Q: The target is mouse large ribosomal subunit protein eL31.

Target sequence: MAPAKKGGEKKKGRSAINEVVTREYTINIHKRIHGVGFKKRAPRALKEIRKFAMKEMGTPDVRIDTRLNKAVWAKGIRNVPYRIRVRLSRKRNEDEDSPNKLYTLVTYVPVTTFKNLQTVNVDEN

Starting minibinder: GLSRKERRKQREIRKLRKRIKVLLKELRALFIEHAAVVEAFQASEGARDKALNRELYSLEGQIMVVEAKIDALDAQVAAVKAQ

Computed backbone of the complex, before any changes:
Amino acid sequence: MAPAKKGGEKKKGRSAINEVVTREYTINIHKRIHGVGFKKRAPRALKEIRKFAMKEMGTPDVRIDTRLNKAVWAKGIRNVPYRIRVRLSRKRNEDEDSPNKLYTLVTYVPVTTFKNLQTVNVDEN
Amino acid sequence: GLSRKERRKQREIRKLRKRIKVLLKELRALFIEHAAVVEAFQASEGARDKALNRELYSLEGQIMVVEAKIDALDAQVAAVKAQ
């Protein structure tokens, strides 16, 4: 069999609806909260992070971990990070009674620089 | 010197902002509680999924209610300022 070259594009597209997937993104918080009063920036930043995750992963069930929550609130309600690196993990919800079959876990990825960071797929083993 | 009308507007804005401040503290506490339940969900590895999902959805609803109350009060502040 020849070496794989774009060999996953067909399989990825077919299974995307129910696929467990993890990707890392850099979110431009500053752009997304433009025009929001400075007294409410941290809660608005969390709302925008949730909206970003819903759009990128296709589920309304978004769960923000403690480290990300703390990173957004670290300097108080008014001083939010300009950019934040996150890991979005879409997972199956095993509770049959849940209205959502999939949920997205949003975790904080600490970085020293945002230079040249791009959206990447992450294998979670 | 502020006029009598401007003093009245500032008193009303101050009252609205005090209510917003209380709600913002409640909202922060709800986000902290939600994140703690997310951690418990991950740590239970399926053992408590039904109960923890129910709690997460309840907290999400409470967050949305508080956010809506804050938005309504922000609109009232803007309306008073525009008088």

All structures and binding effects here are computed, and would take experiments to confirm.

The first variant changes Arg28 to Met, Phe31 to Leu and His34 to Asp in the binder's first helix. Arg28 rests on target Trp73, Phe31 on Pro43 and Leu46, and His34 grazes the target's Val62–Ile64 strand. What does this do to affinity?

A: It sharply lowers predicted affinity, leaving no reliable pose. Leucine may fill the phenyl ring's space poorly, but the three effects can't be separated. The starting design remains the current lead, the basis for each variant until one improves on it.

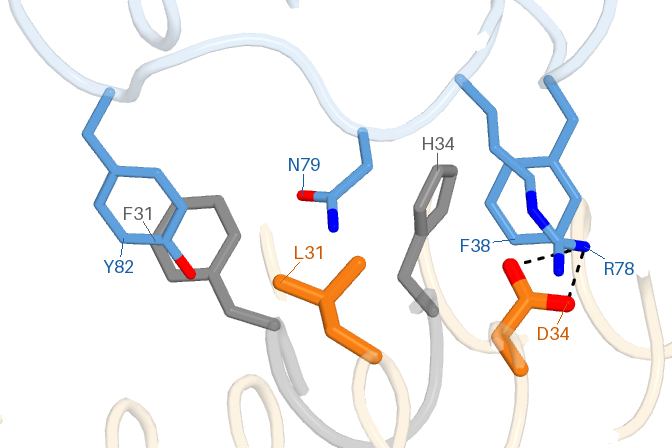
His34 to Asp and Phe31 to Leu, with the old binder overlaid on the new pose, old side chains gray, new ones orange, and target Phe38, Arg78, Asn79 and Tyr82 blue. In every panel, a dashed line is a polar contact in that particular model; the text follows the consensus of the predictions, so the two can differ.

Q: What would you expect from Ala40 to Arg with Tyr57 to Arg? Ala40 has no regular partner, while Tyr57, on the second helix, hydrogen-bonds to target Asp61, Arg63, Asn93 and Ser98.

A: Probably no real change in predicted binding. Arg57 only leans on target Pro99, but binder Glu60 gains a salt bridge to target Arg50, perhaps offsetting the lost bonds.

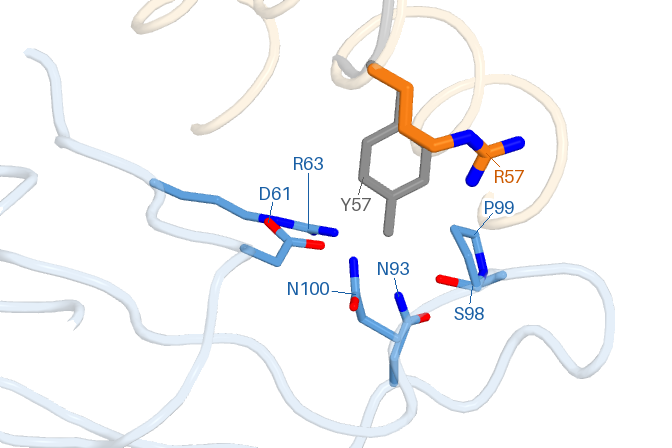
Tyr57 to Arg beside target Asp61, Arg63, Asn93, Ser98 and Pro99.

Q: Binder Lys50 pairs with target Asp97, and Asn53 hydrogen-bonds to target Arg63, Asn93 and Asp95. Does Lys50 to Arg with Asn53 to Gln lose affinity?

A: Yes, the predicted loss is large, with no dependable binding mode. Both substitutions are conservative, and the cause is unclear.

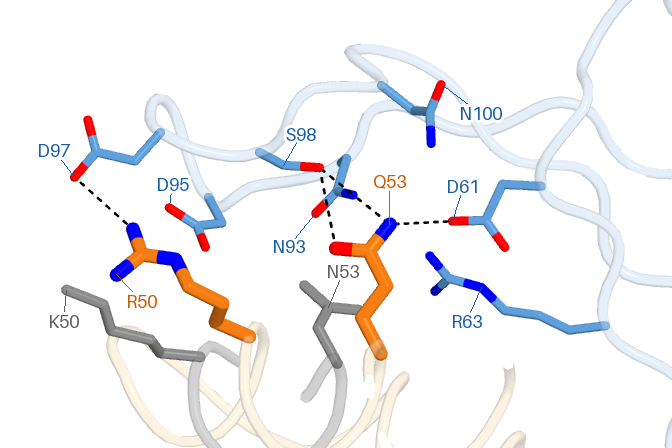
Asn53 to Gln and Lys50 to Arg near target Arg63, Asn93, Asp95 and Asp97.

Q: Binder Leu24 lies against target Lys40 and Ile77. What does Leu24 to Asp do, together with Tyr57 to Arg at the hydrogen-bonding tyrosine?

A: It greatly lowers computed affinity, and placement becomes uncertain. Arg57 is tolerated earlier, so suspicion falls on trading a packed hydrophobic side chain for a short, charged one.

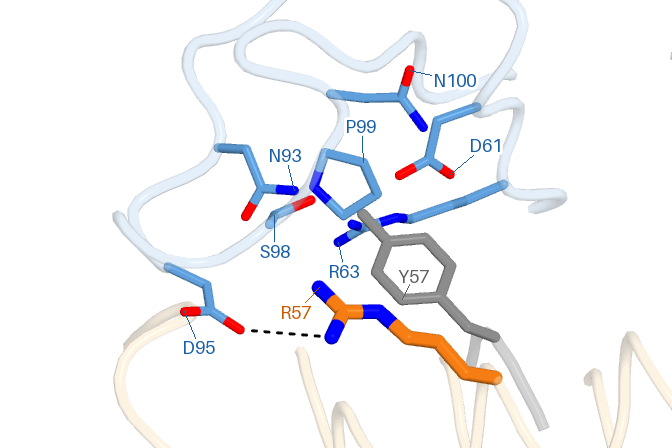
Tyr57 to Arg near target Asp61, Arg63, Asp95 and Pro99.

Q: How would you expect Tyr57 to Arg to fare with Val38 to Leu? Both original residues touch target Arg63.

A: Predicted binding is much weaker. Leu38 reaches target Arg63, Asp65 and Leu105, Arg57 keeps only Pro99, and binder Asn53 loses its bond to target Asp95. The pair may jointly disturb that polar network.

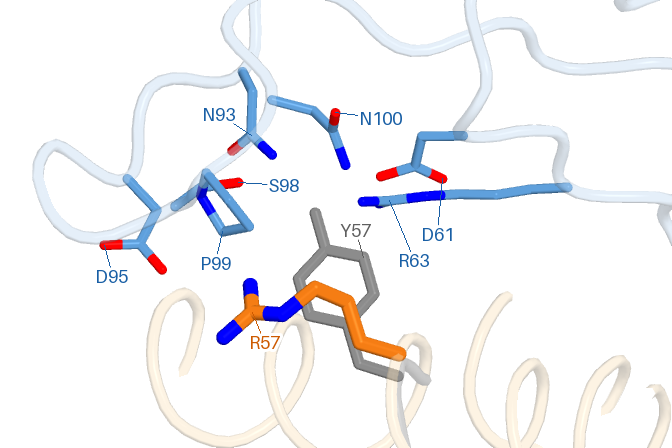
Tyr57 to Arg with target Arg63, Asn93, Asp95 and Pro99.

Q: Is affinity lost with Arg28 to Met and Tyr57 to Gln, at the contacts with target Trp73 and the Asn93–Pro99 loop?

A: Yes, heavily, according to the prediction. No convincing pose emerges to show which substitution matters.

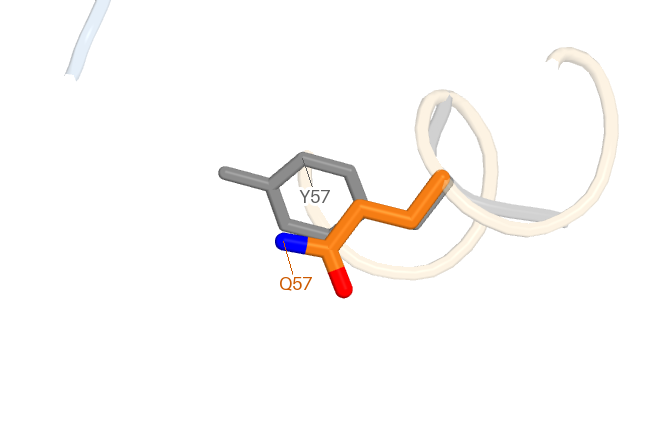
Tyr57 to Gln, with the old binder overlaid on the new pose and no target residue close enough to draw.

Q: What do Phe31 to Leu, Asp49 to Ala and Glu67 to Asp do? On the target, the ring covers Pro43 and Leu46, while the acids merely brush Glu94 and Asp95, and Lys47 and Arg50, respectively.

A: They lower predicted affinity drastically, without a settled pose. Both Leu31 variants fare badly, suggesting the ring matters, though neither isolates it.

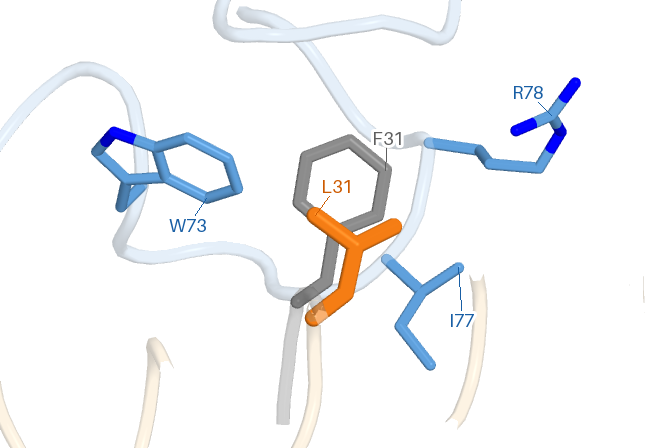
Phe31 to Leu, with the old binder overlaid on the new pose, near target Trp73, Ile77 and Arg78.

Q: What would you expect of Lys50 to His, Asn53 to Gln and Tyr57 to Asp? All three originals contact the target's Asn93–Pro99 loop.

A: Far weaker modelled binding, with the arrangement unresolved. Asp57 might be repelled by this acidic region, but the other substitutions could contribute.

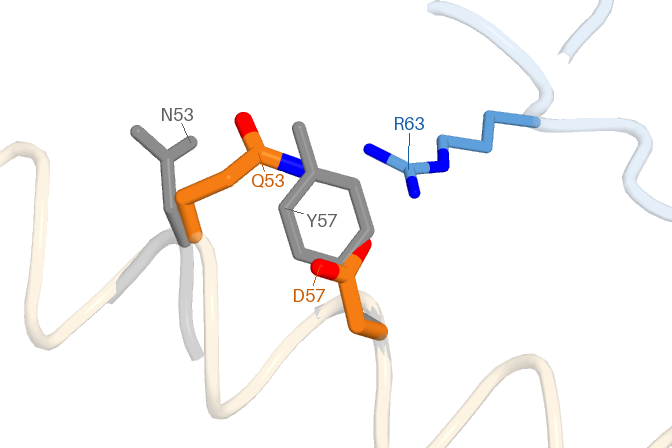
Tyr57 to Asp and Asn53 to Gln, with the old binder overlaid on the new pose, near target Arg63.

Q: Binder Arg17 has no stable contact, and Glu60 sits close to target Asp61. Does Arg17 to Gln with Glu60 to Asn lose affinity?

A: No, it gains slightly in the prediction. Asn60 hydrogen-bonds to target Asp61, plausibly replacing repulsion between acids with attraction. Both substitutions enter the current lead.

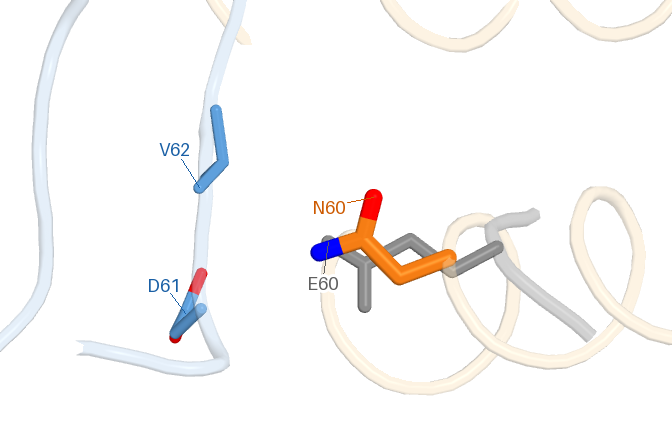
Glu60 to Asn beside target Asp61 and Val62.

Q: What do Lys21 to Asp and Lys25 to Asp do? Neither first-helix lysine consistently touches the target.

A: They raise predicted affinity. Both aspartates meet target Lys40, and Asp25 forms a salt bridge with it, while binder Asp74 loses its own. Acids probably suit this basic patch better than lysines. Both are carried forward.

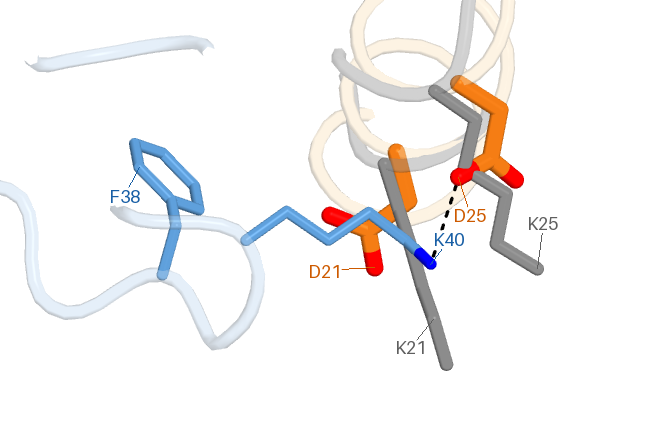
Lys21 to Asp and Lys25 to Asp, with the old binder overlaid on the new pose, near target Phe38 and Lys40.

Q: Binder Ala35 makes a backbone hydrogen bond to target Thr66, and Lys81 skims target Gly35. What would Ala35 to Met with Lys81 to Asn do?

A: Weaken predicted binding greatly. Met35 keeps the bond and presses on target Ile64 and Asn69, while Asn81 is unengaged. Binder Asp21 and Asp25 lose packing on target Lys40, so the added bulk may displace the helix.

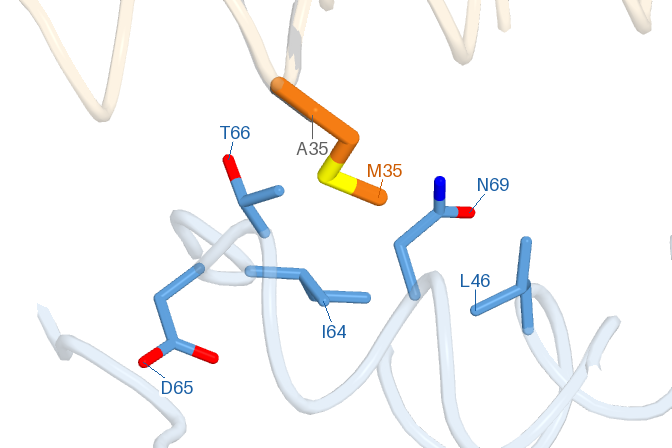
Ala35 to Met among target Leu46, Ile64, Thr66 and Asn69.

Q: Do Arg28 to Lys, Phe41 to Tyr and Asp74 to Trp cost affinity? Arg28 now touches target Pro43 and Trp73, Phe41 meets target Tyr103, and Asp74 pairs with target Arg44.

A: Yes, a large loss is predicted. The pose shifts, with Lys28 on target Trp73, Tyr41 adding a bond to target Asn93, and Trp74 on target Lys40. Losing the salt bridge may be part of the reason.

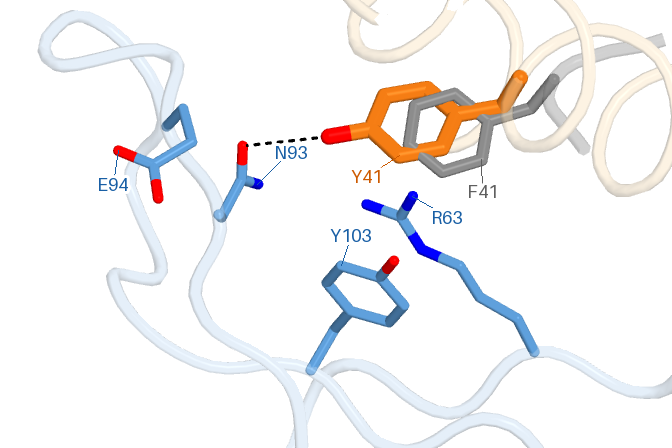
Phe41 to Tyr near target Arg63, Asn93, Glu94 and Tyr103.

Q: What happens with Ile20 to Tyr and His34 to Leu? Ile20 just reaches target Arg44, and His34 lies on target Arg63.

A: Computed affinity slips slightly. Tyr20 touches target Phe38 and hydrogen-bonds to Arg44, but Leu34 hardly engages the target strand, which may prefer a polar neighbour.

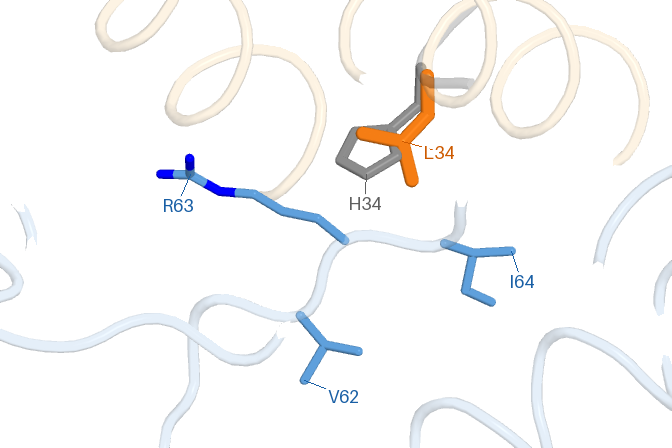
His34 to Leu beside target Val62, Arg63 and Ile64.

Q: And your expectation for Ile20 to Glu with Phe41 to Gln, at the contacts with target Arg44 and Tyr103?

A: Predicted binding stays about level. Glu20 forms a salt bridge with target Arg44 and Gln41 bonds to target Arg63, possibly balancing the lost aromatic packing.

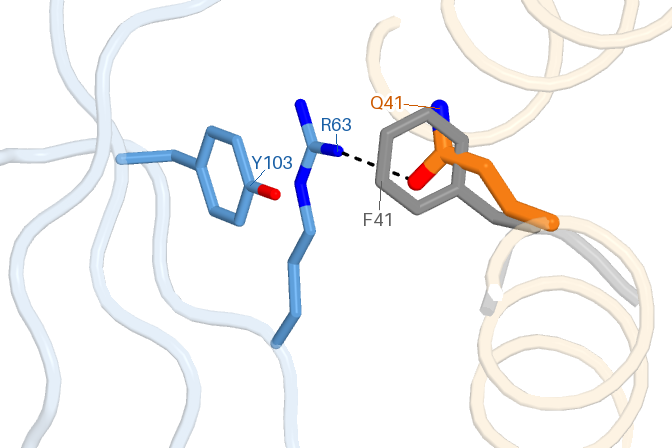
Phe41 to Gln with target Arg63 and Tyr103.

Q: Is affinity lost with Arg28 to Met, His34 to Gln and Asp49 to Arg? Arg28 sits on target Pro43 and Trp73, His34 on target Arg63, and Asp49 has no lasting contact.

A: No, predicted affinity rises slightly, and all three join the current lead. Met28 nestles among target Ala42, Pro43, Leu46 and Trp73. Gln34 hydrogen-bonds to the target backbone at Val62 and Ile64, and Arg49 pairs with target Glu94. Each looks chemically suitable, but none earns sole credit, and Met28 also appears in two poor variants.

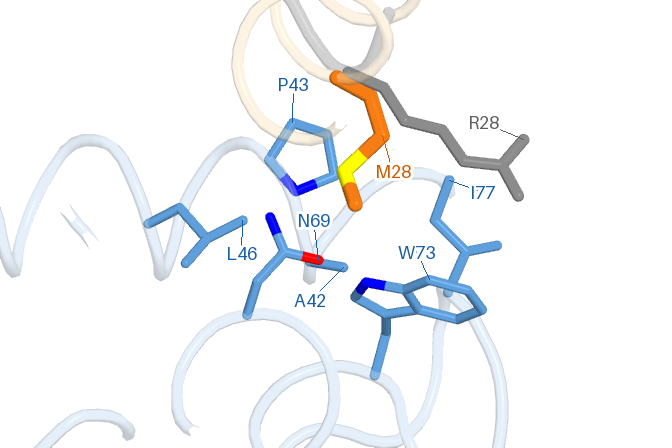
Arg28 to Met among target Ala42, Pro43, Leu46 and Trp73.

Q: What do Met28 to Val and Arg49 to Asn do, at that hydrophobic patch and that salt bridge?

A: Nothing meaningful; modelled affinity holds steady. Val28 retains target Pro43 and Trp73, while Asn49 finds no partner. Apparently neither methionine's reach nor the salt bridge is essential.

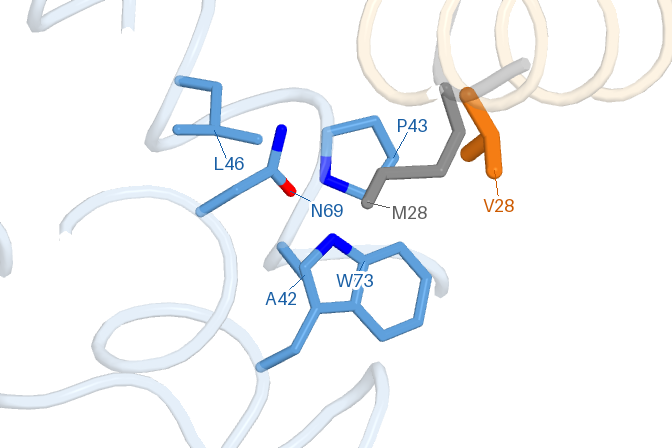
Met28 to Val near target Ala42, Pro43, Leu46 and Trp73.

Q: What would you expect from Leu24 to Met, Lys50 to Arg and Asn53 to Pro? Leu24 touches target Lys40, Pro43 and Arg44, Lys50 is now free, and Asn53 bonds to target Arg63 and Asn93.

A: Little change in predicted binding. Met24 keeps leucine's partners, binder Arg50 stays free, and Pro53 meets target Asp95. The contacts don't explain why proline, usually disruptive in a helix, is tolerated.

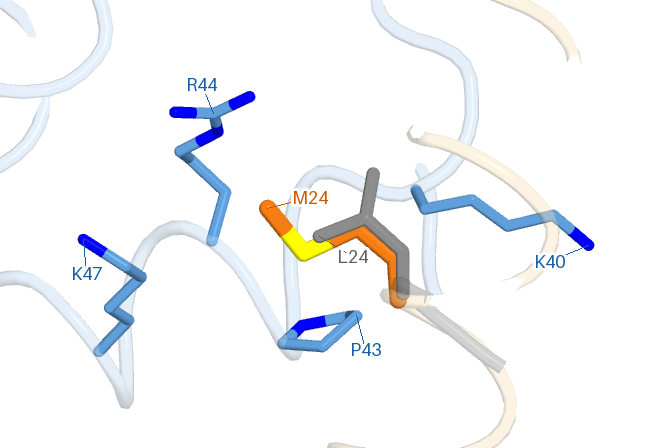
Leu24 to Met against target Lys40, Pro43, Arg44 and Lys47.

Q: Does Gln34 to Glu with Val38 to Leu lose affinity? Gln34 bonds to the backbone of target Val62 and Ile64, and Val38 touches target Asp65.

A: No, predicted affinity is preserved. Glu34 keeps the Ile64 bond, and Leu38 spreads over target Arg63, Asp65 and Leu105. Leucine's effect seems to depend on context, given its poor showing with Arg57.

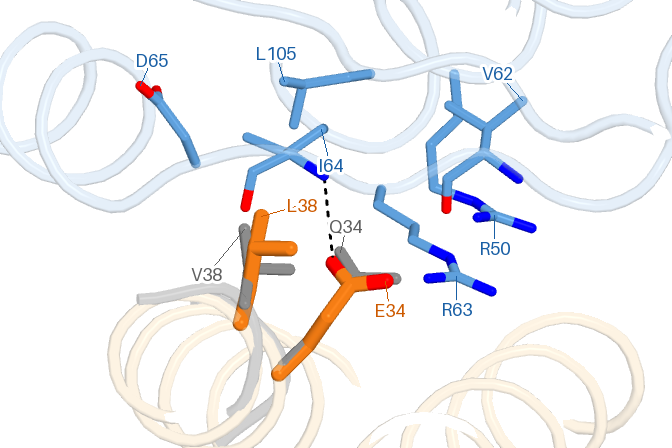
Val38 to Leu and Gln34 to Glu near target Arg63, Ile64, Asp65 and Leu105.

Q: What do Gln34 to Glu and Val38 to Leu do at those same contacts when joined by Ile32 to Asn? Ile32 only grazes target Asn69.

A: Computed affinity stays near the current lead's. Asn32 hydrogen-bonds to target Asn69, Glu34 meets target Arg63 and Ile64, and Leu38 packs as before. The new bond may merely replace one with water.

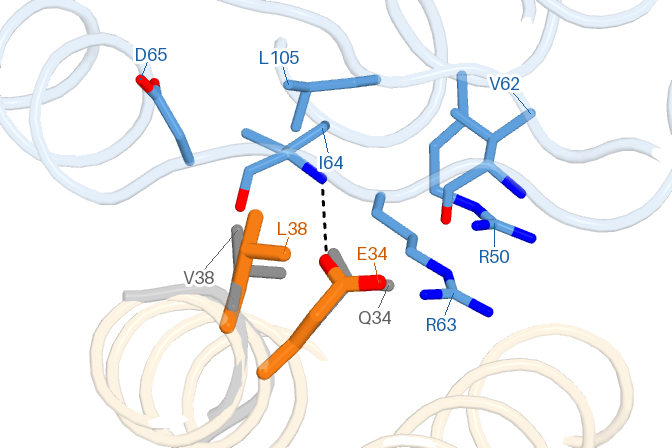
Gln34 to Glu and Val38 to Leu with target Val62, Arg63, Ile64 and Leu105.

Q: Which design ranks best overall?

A: The one carrying Arg17 to Gln, Lys21 to Asp, Lys25 to Asp, Arg28 to Met, His34 to Gln, Asp49 to Arg and Glu60 to Asn. It is predicted to bind far better than the start, with a confidently modelled interface.

Its sequence: GLSRKERRKQREIRKLQKRIDVLLDELMALFIEQAAVVEAFQASEGARRKALNRELYSLNGQIMVVEAKIDALDAQVAAVKAQ

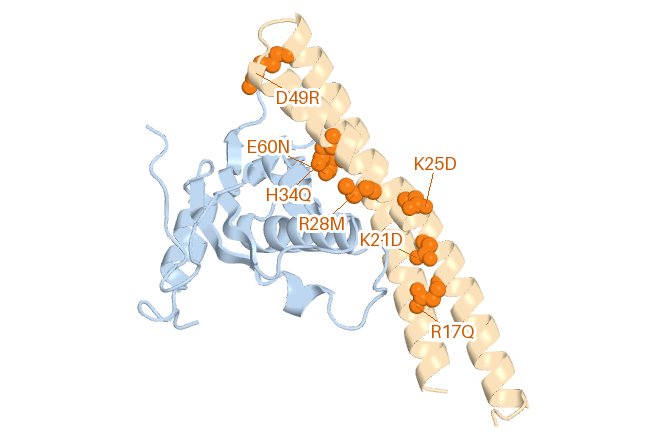
The whole final complex, target pale blue and binder pale orange, with side chains that differ from the start as orange spheres.

Q: What does this target want from a binder?

A: The predictions favor hydrophobic side chains at binder positions 24, 28 and 31, over target Pro43, Leu46 and Trp73: leucine or methionine at 24, methionine or valine at 28, and phenylalanine at 31. Around them they favor acids, with binder Asp21 and Asp25 facing target Lys40, and Glu67, Asp71 and Asp74 pairing with target Arg50, Lys47 and Arg44.

Along the target's Asp61–Thr66 stretch, they favor a neutral hydrogen-bonding residue at binder position 60, a polar one at 34 and a small one at 35. Binder Asn53 and Tyr57 meet the target's acidic loop, though each is replaceable in some settings.

On the evidence of combined substitutions, they argue against aspartate at 24 or 57, lysines at 21 and 25, leucine at 31, an acid at 60, and bulk at 35 or 74.